# Reshaping a nanobody against an M67 family metallopeptidase

Our target was an M67 family metallopeptidase from Govania unica.

Target sequence: MTLSLSLSDRQQIAEAAQAAFPQECCGLLIGTDGRVNRVVAARNLRAEPDRFELDPALHLKIQRELRGTAERVIGHYHSHPNGHALPSQVDLAEAYDPGLVWVIAATDGQAVEIAAFEFDGTEFKALALTP

Starting nanobody, numbered sequentially rather than by an antibody scheme: EVQLQASGGGFVQPGGSLRLSCAASGSTISRYSIGWFRQAPGKEREFVSAITSDGGDTSYYADSVKGRFTISRDNSKNTVYLQMNSLRAEDTATYYCAPLKFLSSARGDGYWGQGTQVTVSS

Here is the predicted structure of the unmutated complex.
């Protein structure tokens, strides 16, 4: 299983993760099955360093804008200031939608590692990133 | 799985007040960040207010309602409230509550439920 995520989008996510450190950043992944076409940064409503809550006003606005197009929100990204590019226990507790893509940017404030996962309704499965 | 029911709507004069309730069953409401949303006839659904899940109890408001609406949670009643003061004609809408995590659900509009009607008219 693969996810197409351009180097430009990866750079945008990495910059958001660095800028938010030591808090989490988050945003939306827009595209089609297996392919991210662009990312949209969102305000994280949480101040805690180990969780995020994506701004619901932006979420609804983007869904409305995509209605009638070939694109949809296929997932979201967020960062882990603890440096671990794996879904946390909090991420698992928050996961709901089967097929949703999760992109995680792990950072210590400087270096960023990006990994992608798909939630299948029960667990996260890793996705291999392609440009 | 959590089930939410919105209630407390009604008719009110401009400047009046109403309190909406979002009662949870099937799970504990504090596990969820809860949002209030509204949709006026012929308009798109819009965000009104949200309260974050346990440990945060942080409240967020759309600019159009800041200072007039207050969201709160009472865990003993398994309910989130939206206190609406200084109501205006443009607040007329059907109001819905939902967990924020359901916004991206592929299961469609069924998660919004029936909502509760608020009508502000002189």
């Amino acid at each position: 299983m693969t996810l197409s995520l351009s180097l430009s989008d990866r750079q945008q996510i990495a910059e958001a993760a660095q800028a938010a450190f030591p808090q989490e950043c988050c945003g939306l992944l827009i595209g089609t099955d297996g392919r991210v076409n662009r990312v949209v940064a969102a305000r994280n409503l949480r101040a805690e360093p180990d969780r995020f809550e994506l701004d619901p006003a932006l979420h609804l606005k983007i869904q409305r804008e995509l209605r009638g197009t070939a694109e949809r929100v296929i997932g979201h990204y967020h960062s882990h200031p603890n440096g671990h590019a794996l879904p946390s226990q909090v991420d698992l507790a928050e996961a709901y939608d089967p097929g949703l893509v999760w992109v995680i940017a792990a950072t210590d404030g400087q270096a960023v590692e990006i990994a992608a996962f798909e939630f299948d309704g029960t667990e996260f499965k890793a996705l291999a990133l392609t440009p | 799985e959590v089930q939410l029911q919105a209630s407390g709507g009604g008719f009110v004069q401009p400047g009046g007040s109403l309190r909406l309730s979002c009662a949870a069953s099937g799970s504990t409401i504090s596990r969820y960040s809860i949002g209030w949303f509204r949709q006026a006839p012929g308009k798109e659904r819009e965000f009104v207010s949200a309260i974050t899940s346990d440990g945060g109890d942080t409240s967020y408001y759309a600019d159009s309602v800041k200072g007039r609406f207050t969201i709160s949670r009472d865990n003993s009643k398994n309910t989130v409230y939206l206190q609406m003061n200084s109501l205006r004609a443009e607040d007329t809408a059907t109001y819905y509550c939902a967990p924020l995590k359901f916004l991206s659900s592929a299961r469609g509009d069924g998660y919004w439920g029936q909502g509760t009607q608020v009508t502000v008219s002189s």

Every structure and binding change here was predicted by computation, and none was confirmed by measurement.

## Ser33Ala/Gly56Lys/Lys101Arg/Ser104Thr

In the starting binder, Ser33 (CDR1) hydrogen-bonded to the target's Glu53, and Gly56 (CDR2) grazed its Arg46 and Glu48. In CDR3, Lys101 bonded to the target's Ala93 backbone and lay against its Tyr96, while Ser104 bonded to its Asp97.

The model suggested that these substitutions left affinity far lower than before. Arg101 and Thr104 kept the old bonds and Lys56 found no partner, but Ala33, lacking a hydroxyl, lost the Glu53 bond, one plausible cost. The starting design remained the parent, our best design so far.

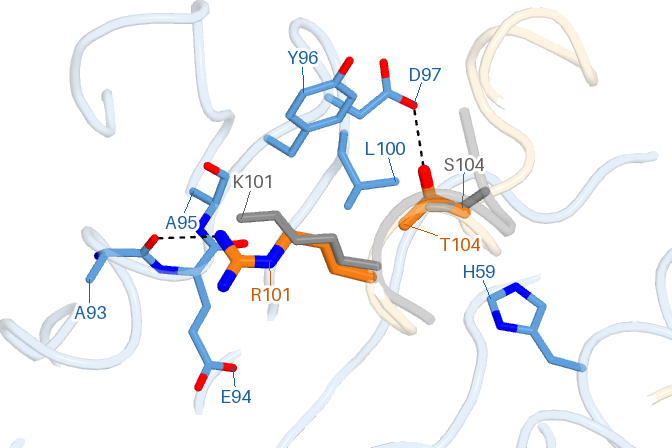
Lys101Arg/Ser104Thr near target Ala93, Tyr96 and Asp97, with old side chains gray, new ones orange and target residues blue. Only one of the repeated predictions is pictured each time, with dashes for its possible hydrogen bonds; some don't hold up in repeat predictions, and the text doesn't count them.

## Leu100Tyr/Lys101Trp/Ser105His/Arg107Tyr

Within CDR3, Leu100 rested against the target's Glu53 and Pro56, Lys101 and Arg107 met its Tyr96, and Ser105 bonded to its Asp97.

After these substitutions, the binder was predicted to hold on far more loosely than the parent. The mutant could not be placed reliably, so crowding by the new rings was only a guess.

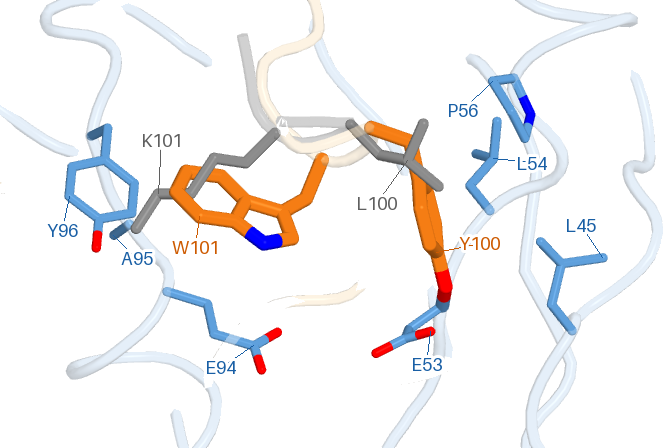
Lys101Trp/Leu100Tyr near target Glu53, Pro56 and Tyr96.

## Gly56Pro/Lys101Leu

The binder's Gly56 only brushed the target, whereas Lys101 engaged the target's Ala93 and Tyr96.

Bearing this pair, the binder bound less strongly in the model. Pro56 on the binder made no lasting contact. Leu101 still touched Tyr96, but its hydrocarbon side chain could not bond to Ala93, and the binder's Tyr111 let go of Tyr96. Those losses probably contributed.

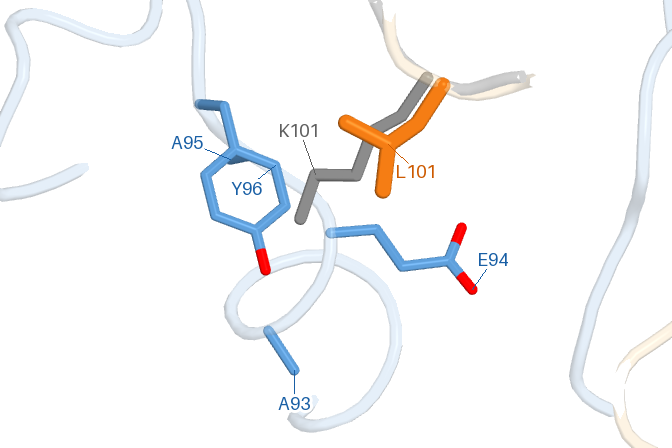
Lys101Leu near target Ala93 and Tyr96.

## Ser33Met/Asp54His/Leu103Thr/Tyr111Arg

The binder's Ser33, Asp54 and Tyr111 hydrogen-bonded to the target's Glu53, Arg46 and Tyr96, respectively. Leu103, in CDR3, lay along a target helix at Pro56, His59 and Leu60.

Seemingly, this mutant's predicted affinity was far lower than the parent's. Without a dependable model of the complex, we could not assign blame, though the smaller, polar threonine would plausibly cover that helix poorly.

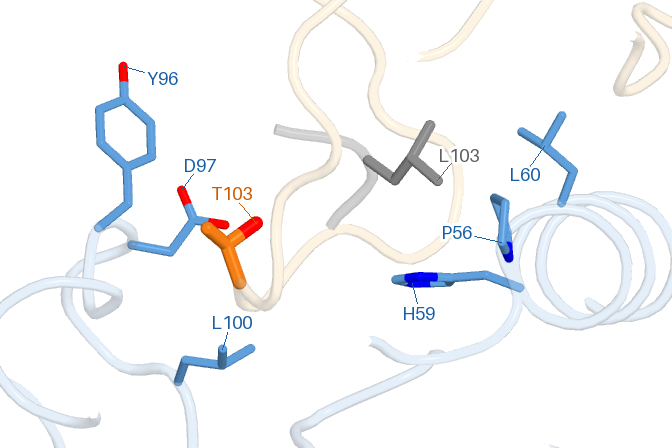
Leu103Thr, overlaid on the parent's pose, near target Pro56, His59 and Leu60.

## Ser33Glu/Ser104Leu

The binder's Ser33 bonded to the target's Glu53, and Ser104 met the target's Asp97 and Leu100.

This pair, compared with the parent, produced far looser predicted binding. Glu33 gained a salt bridge to the target's Arg46 but sat beside the equally negative Glu53, a likely penalty. Leu104 traded its Asp97 bond for contact with the target's Leu54, His59 and His76, and the binder's Tyr111 again left Tyr96.

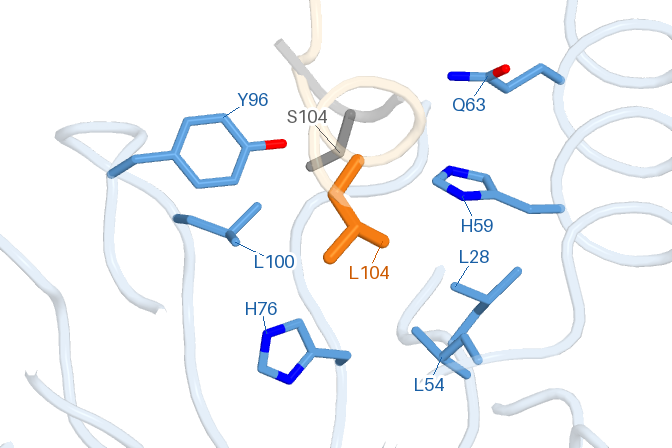
Ser104Leu near target Leu54, His59 and His76.

## Ser53Leu/Lys101His

In CDR2, the binder's Ser53 hydrogen-bonded to the target's Arg46, while Lys101 still met the target's Ala93 and Tyr96.

When these were introduced, predicted binding improved, and the mutant became the parent. Leu53 settled against the target's Glu94. His101 kept Tyr96 and bonded to the target's Asp97, and the binder's Arg31 and Tyr32 also engaged Tyr96. Histidine offers both a flat ring and a hydrogen-bond donor, which may suit neighboring aromatic and acidic residues, although neither substitution was tested alone.

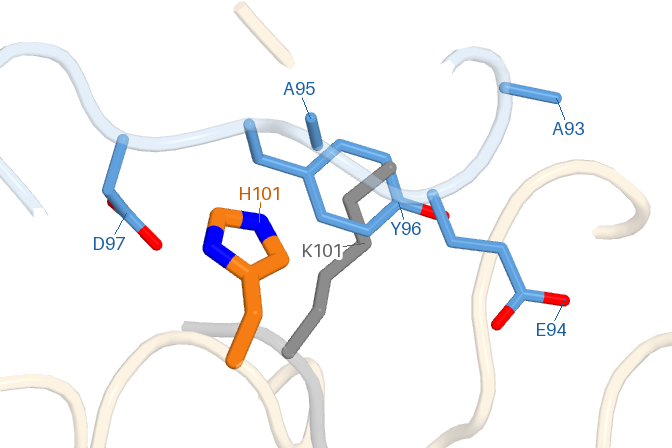
Lys101His near target Glu94, Tyr96 and Asp97.

## His101Gly/Ala106Val

The new parent's His101 engaged the target's Tyr96 and Asp97, while Ala106, also in CDR3, skimmed its Pro98.

The model suggested that this pair left affinity much lower. Gly101 held nothing, Val106 only grazed Asp97, and the binder shifted, losing its Arg31 backbone bond to Tyr96. Removing the histidine probably took away an anchor.

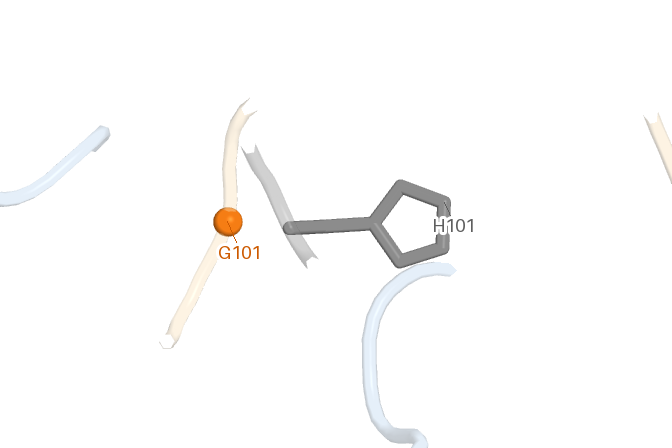
His101Gly, with the parent overlaid on the mutant's pose and no target residue close enough to draw.

## His101Tyr/Leu103Ser

Here the binder's His101, at the target's Tyr96 and Asp97, changed together with Leu103, which covered the target's Pro56, His59 and Leu60.

Afterward, the binder was expected to hold on far more loosely than the parent. No trustworthy pose emerged, but serine would offer the helix little nonpolar surface, and tyrosine might not reproduce histidine's bonding geometry.

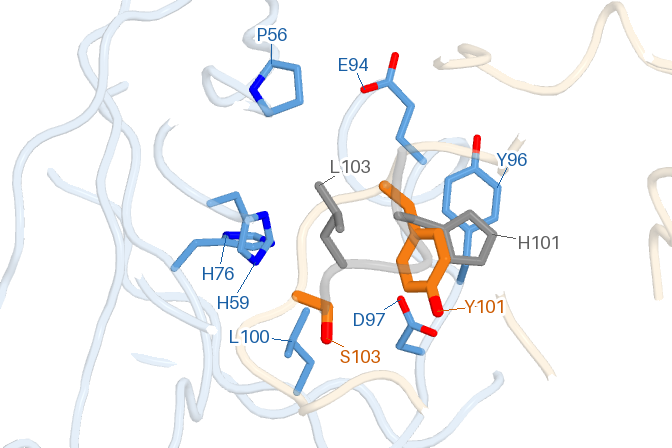
Leu103Ser/His101Tyr, overlaid on the parent's pose, near target Pro56, His59, Tyr96 and Asp97.

## Leu100Ser/Ser104Asp

The binder's Leu100 touched the target's Glu53 and Pro56, and Ser104 touched the target's own Leu100.

Bearing these substitutions, the binder was predicted to bind much less strongly. Its placement was uncertain. It may have suffered from losing a hydrophobic contact, or from bringing a negative charge near the target's Leu100 and Asp97.

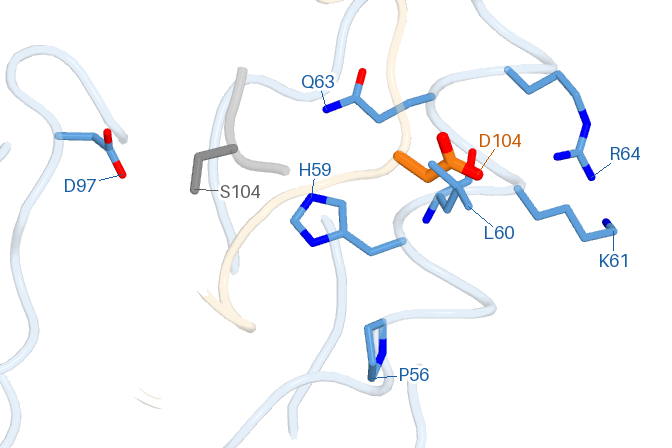
Ser104Asp, overlaid on the parent's pose, near target His59, Gln63 and Asp97.

## Tyr32Pro/Leu53Ile

The binder's Tyr32, in CDR1, leaned on the target's Tyr96, and Leu53 on its Glu94.

Seemingly, this mutant's computed affinity was far below the parent's. Pro32 scarcely reached the target, Ile53 lost Glu94, and the binder's Arg31 lost its bond to Tyr96. Proline removed an aromatic ring and may also have bent the loop.

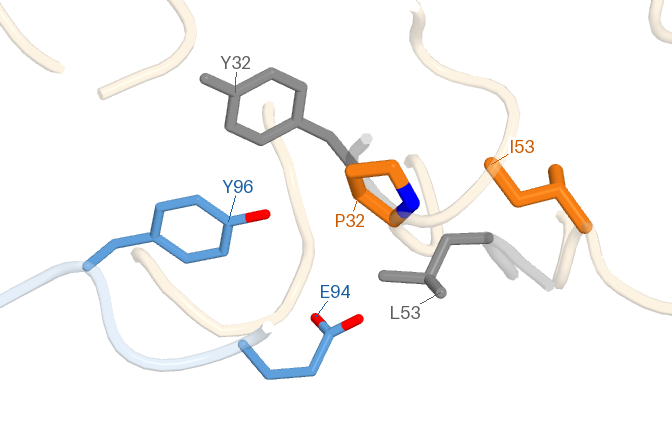
Tyr32Pro/Leu53Ile near target Glu94 and Tyr96.

## His101Gly/Ser104Phe

The binder's His101 held the target's Tyr96 and Asp97, while little Ser104 touched only the target's Leu100.

This pair produced looser predicted binding than the parent. Gly101 kept only glancing contact, and the binder's Arg31 and Tyr32 left Tyr96. But notice Phe104, which reached into a pocket lined by the target's Leu28, His59, Val73, His76 and Leu100. The drop was smaller than with His101Gly/Ala106Val, so the ring may have partly compensated.

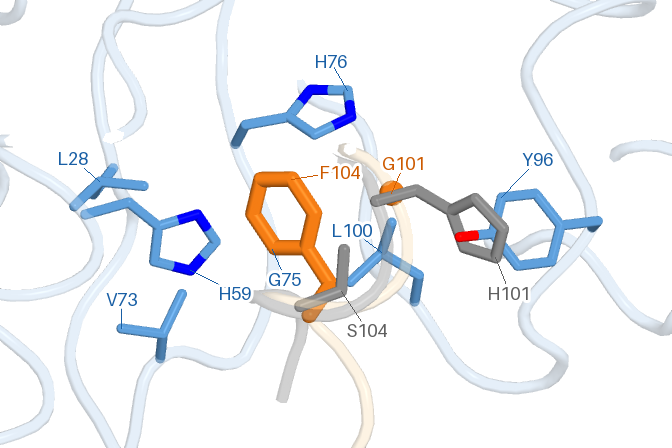
Ser104Phe/His101Gly near target Leu28, His59, Val73, His76 and Tyr96.

## Leu103Arg/Ala106Val

The binder's Leu103 lay on the target's helix, its backbone bonded to His59 and Gln63 there, and Ala106 brushed the target's Pro98.

When these entered the parent, predicted binding was greatly weakened. The pose moved: Arg103 left the helix for the target's Tyr96 and a salt bridge with its Asp97, while Val106 grazed its Leu60 and Gln63. The new charge pair apparently could not repay the lost packing.

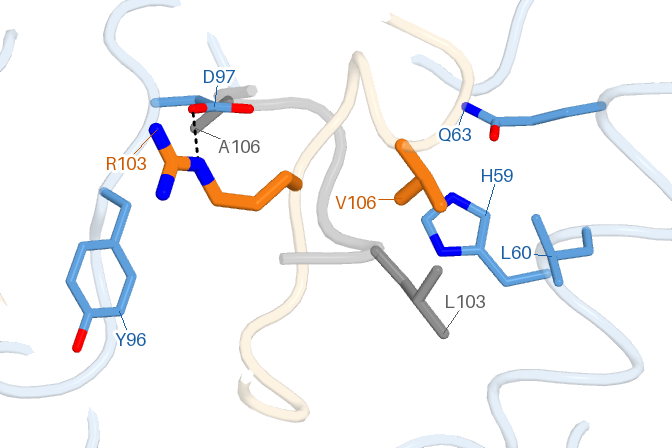
Leu103Arg/Ala106Val, with the parent overlaid on the mutant's pose, near target His59, Leu60 and Asp97.

## Ser33Leu/Asp54Ser/Leu100Gln/Ser104Asn

In this parent, Ser33 bonded to the target's Glu53, and Asp54 formed a salt bridge with its Arg46. The binder's Leu100 touched Glu53 and Pro56, and Ser104 touched the target's Leu100.

The model suggested that this set left affinity far lower. Gln100 gained hydrogen bonds to the target's Leu54 backbone and His59, and Asn104 to its Asp97, but Leu33 and Ser54 gave up the old polar links. The new bonds may not have covered the cost of stripping water from polar groups.

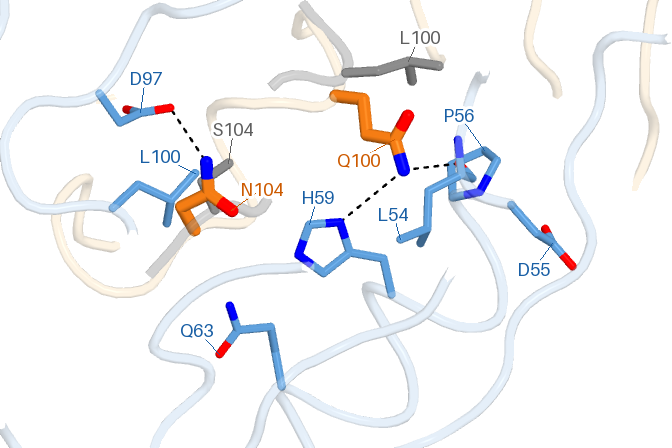
Ser104Asn/Leu100Gln near target Leu54, His59 and Asp97.

## Asp54Phe/Leu100His

The binder's Asp54 paired with the target's Arg46, and its Leu100 sat against the target's Glu53 and Pro56.

After these substitutions, the modelled binder held on far more loosely than the parent. The complex was too uncertain to read, though losing either the charge pair or leucine's nonpolar fit could have mattered.

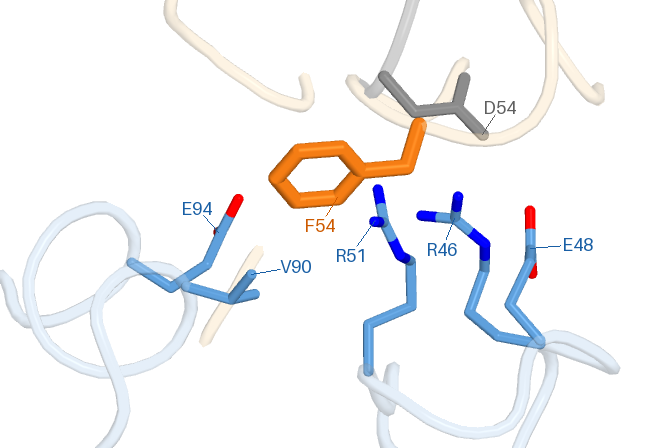
Asp54Phe near target Arg46, Glu48 and Arg51.

## Ser104Tyr/Ala106Asn

The binder's Ser104 touched the target's Leu100, and Ala106 made only faint contact with its Pro98.

Bearing this pair, the binder was predicted to bind more strongly, and it became the parent. Tyr104 nestled among the target's His59, Val73, His76 and Leu100, while Asn106 met its Arg72. As with phenylalanine, a ring filled space that serine left open, this time with the binder's His101 intact. That probably helped, though Asn106 may have contributed.

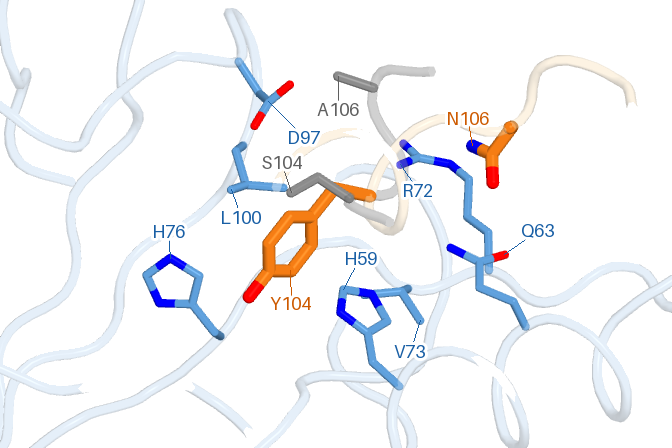
Ser104Tyr/Ala106Asn near target His59, Arg72, Val73, His76 and Leu100.

## Tyr32Leu/Thr52Ser/Thr58Ser/Leu103Phe

The binder's Tyr32 touched the target's Tyr96, and Leu103 lined its helix. In CDR2, Thr52 touched the target's Arg46, while Thr58 had no regular partner.

Seemingly, this mutant's predicted affinity was far lower than the parent's. Leu32 kept Tyr96, Ser52 nearly lost Arg46, and Ser58 stayed unengaged. Phe103 retained only the target's Leu60, and the binder's His101 left Asp97. The helix probably wanted leucine's shape as well as its hydrophobicity.

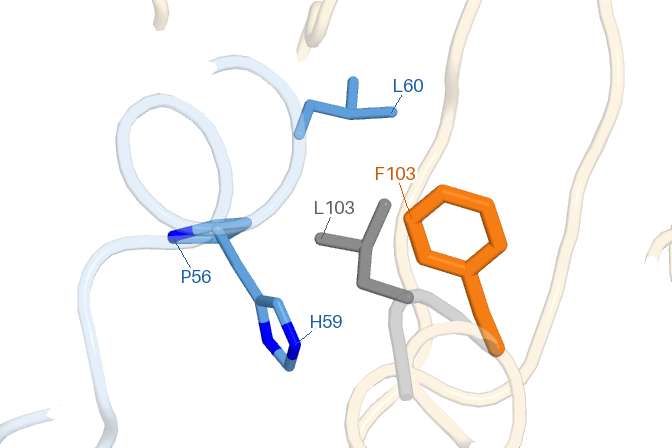
Leu103Phe near target Pro56, His59 and Leu60.

## Leu53Ser/Ser105Phe/Arg107Tyr/Gly108Asp

The binder's Leu53 rested on the target's Glu94. In CDR3, Ser105 just brushed the target's Gln63, and Arg107 and Gly108 had no stable contacts.

These substitutions produced tighter predicted binding and gave us a new parent. The restored Ser53 hydrogen-bonded to Glu94. Phe105 covered the target's Asp97, Gly99 and Leu100, Tyr107 lay against its Gln63, and Asp108 formed a salt bridge with its Arg67. The binder's Leu103 lost some helix contact, but putting an idle stretch of loop to work likely outweighed that.

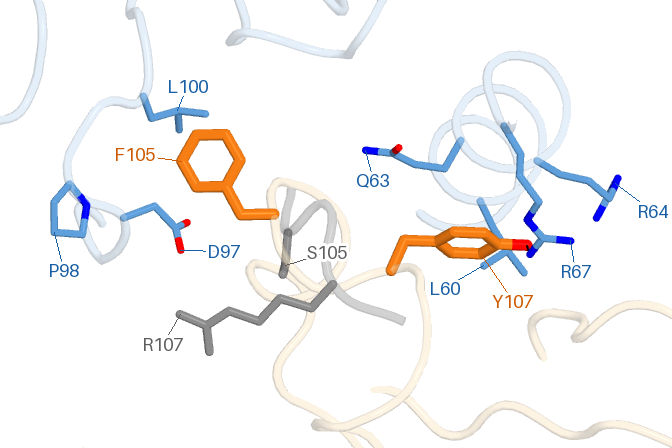
Ser105Phe/Arg107Tyr near target Gln63, Asp97 and Leu100.

## Ser33Trp/Ser53Asp/Asp54Asn/Phe105Ile

The binder's Ser33 and Ser53 bonded to the target's Glu53 and Glu94, respectively. Asp54 now only grazed the target's Arg51, and Phe105 covered its Asp97, Gly99 and Leu100.

When these were introduced, predicted binding weakened, and the parent stayed. Trp33 kept a bond to Glu53, and Asn54 took over Glu94 from the now disengaged Asp53. Ile105 hardly reached Asp97, suggesting that the lost aromatic surface was part of the cost.

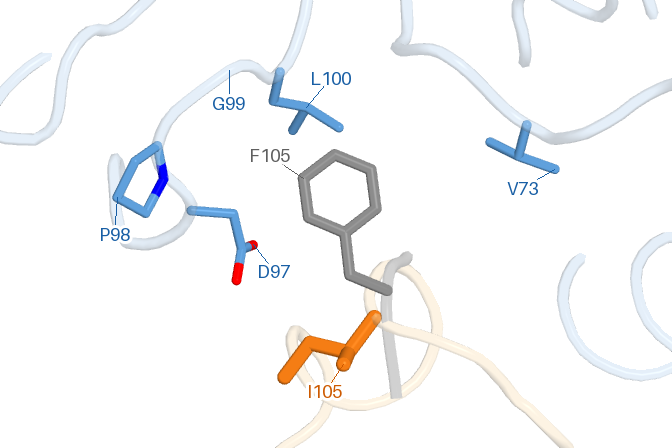
Phe105Ile near target Asp97, Gly99 and Leu100.

## What this target wanted from a binder

The best design overall carried Lys101His/Ser104Tyr/Ser105Phe/Ala106Asn/Arg107Tyr/Gly108Asp, all in CDR3. It had a confidently modelled interface and far stronger predicted binding than the start.

Final sequence: EVQLQASGGGFVQPGGSLRLSCAASGSTISRYSIGWFRQAPGKEREFVSAITSDGGDTSYYADSVKGRFTISRDNSKNTVYLQMNSLRAEDTATYYCAPLHFLYFNYDDGYWGQGTQVTVSS

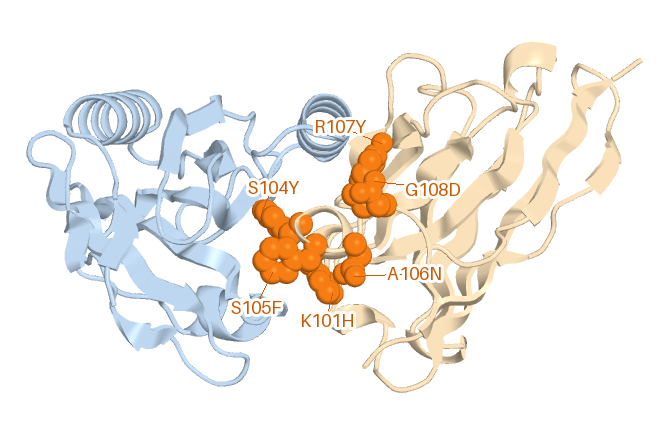
The final complex, with the target pale blue, the binder pale orange and side chains that differ from the start as orange spheres.

Because substitutions always came in groups, each preference remained an inference. The predictions favored leucines at binder positions 100 and 103, against the target's helix around Pro56, and histidine at 101, beside the target's Tyr96 and Asp97. They favored aromatic rings at 104, in the target's Leu28, Val73 and His76 pocket, at 105, over its Leu100, and at 107, along its Gln63.

Around that core, the favored design offered small hydroxyls at 33 and 53 to the target's Glu53 and Glu94, Tyr32 to its Tyr96, and Asp108 and framework Glu44 to its Arg67. Framework Phe37, Phe47 and Tyr60 supplied further packing.

The predictions argued against replacing either CDR3 leucine or Ser33, reducing position 101 to glycine, or placing an acid beside the target's Glu53. Above all, they favored adding well-fitted contacts while keeping those anchors in place.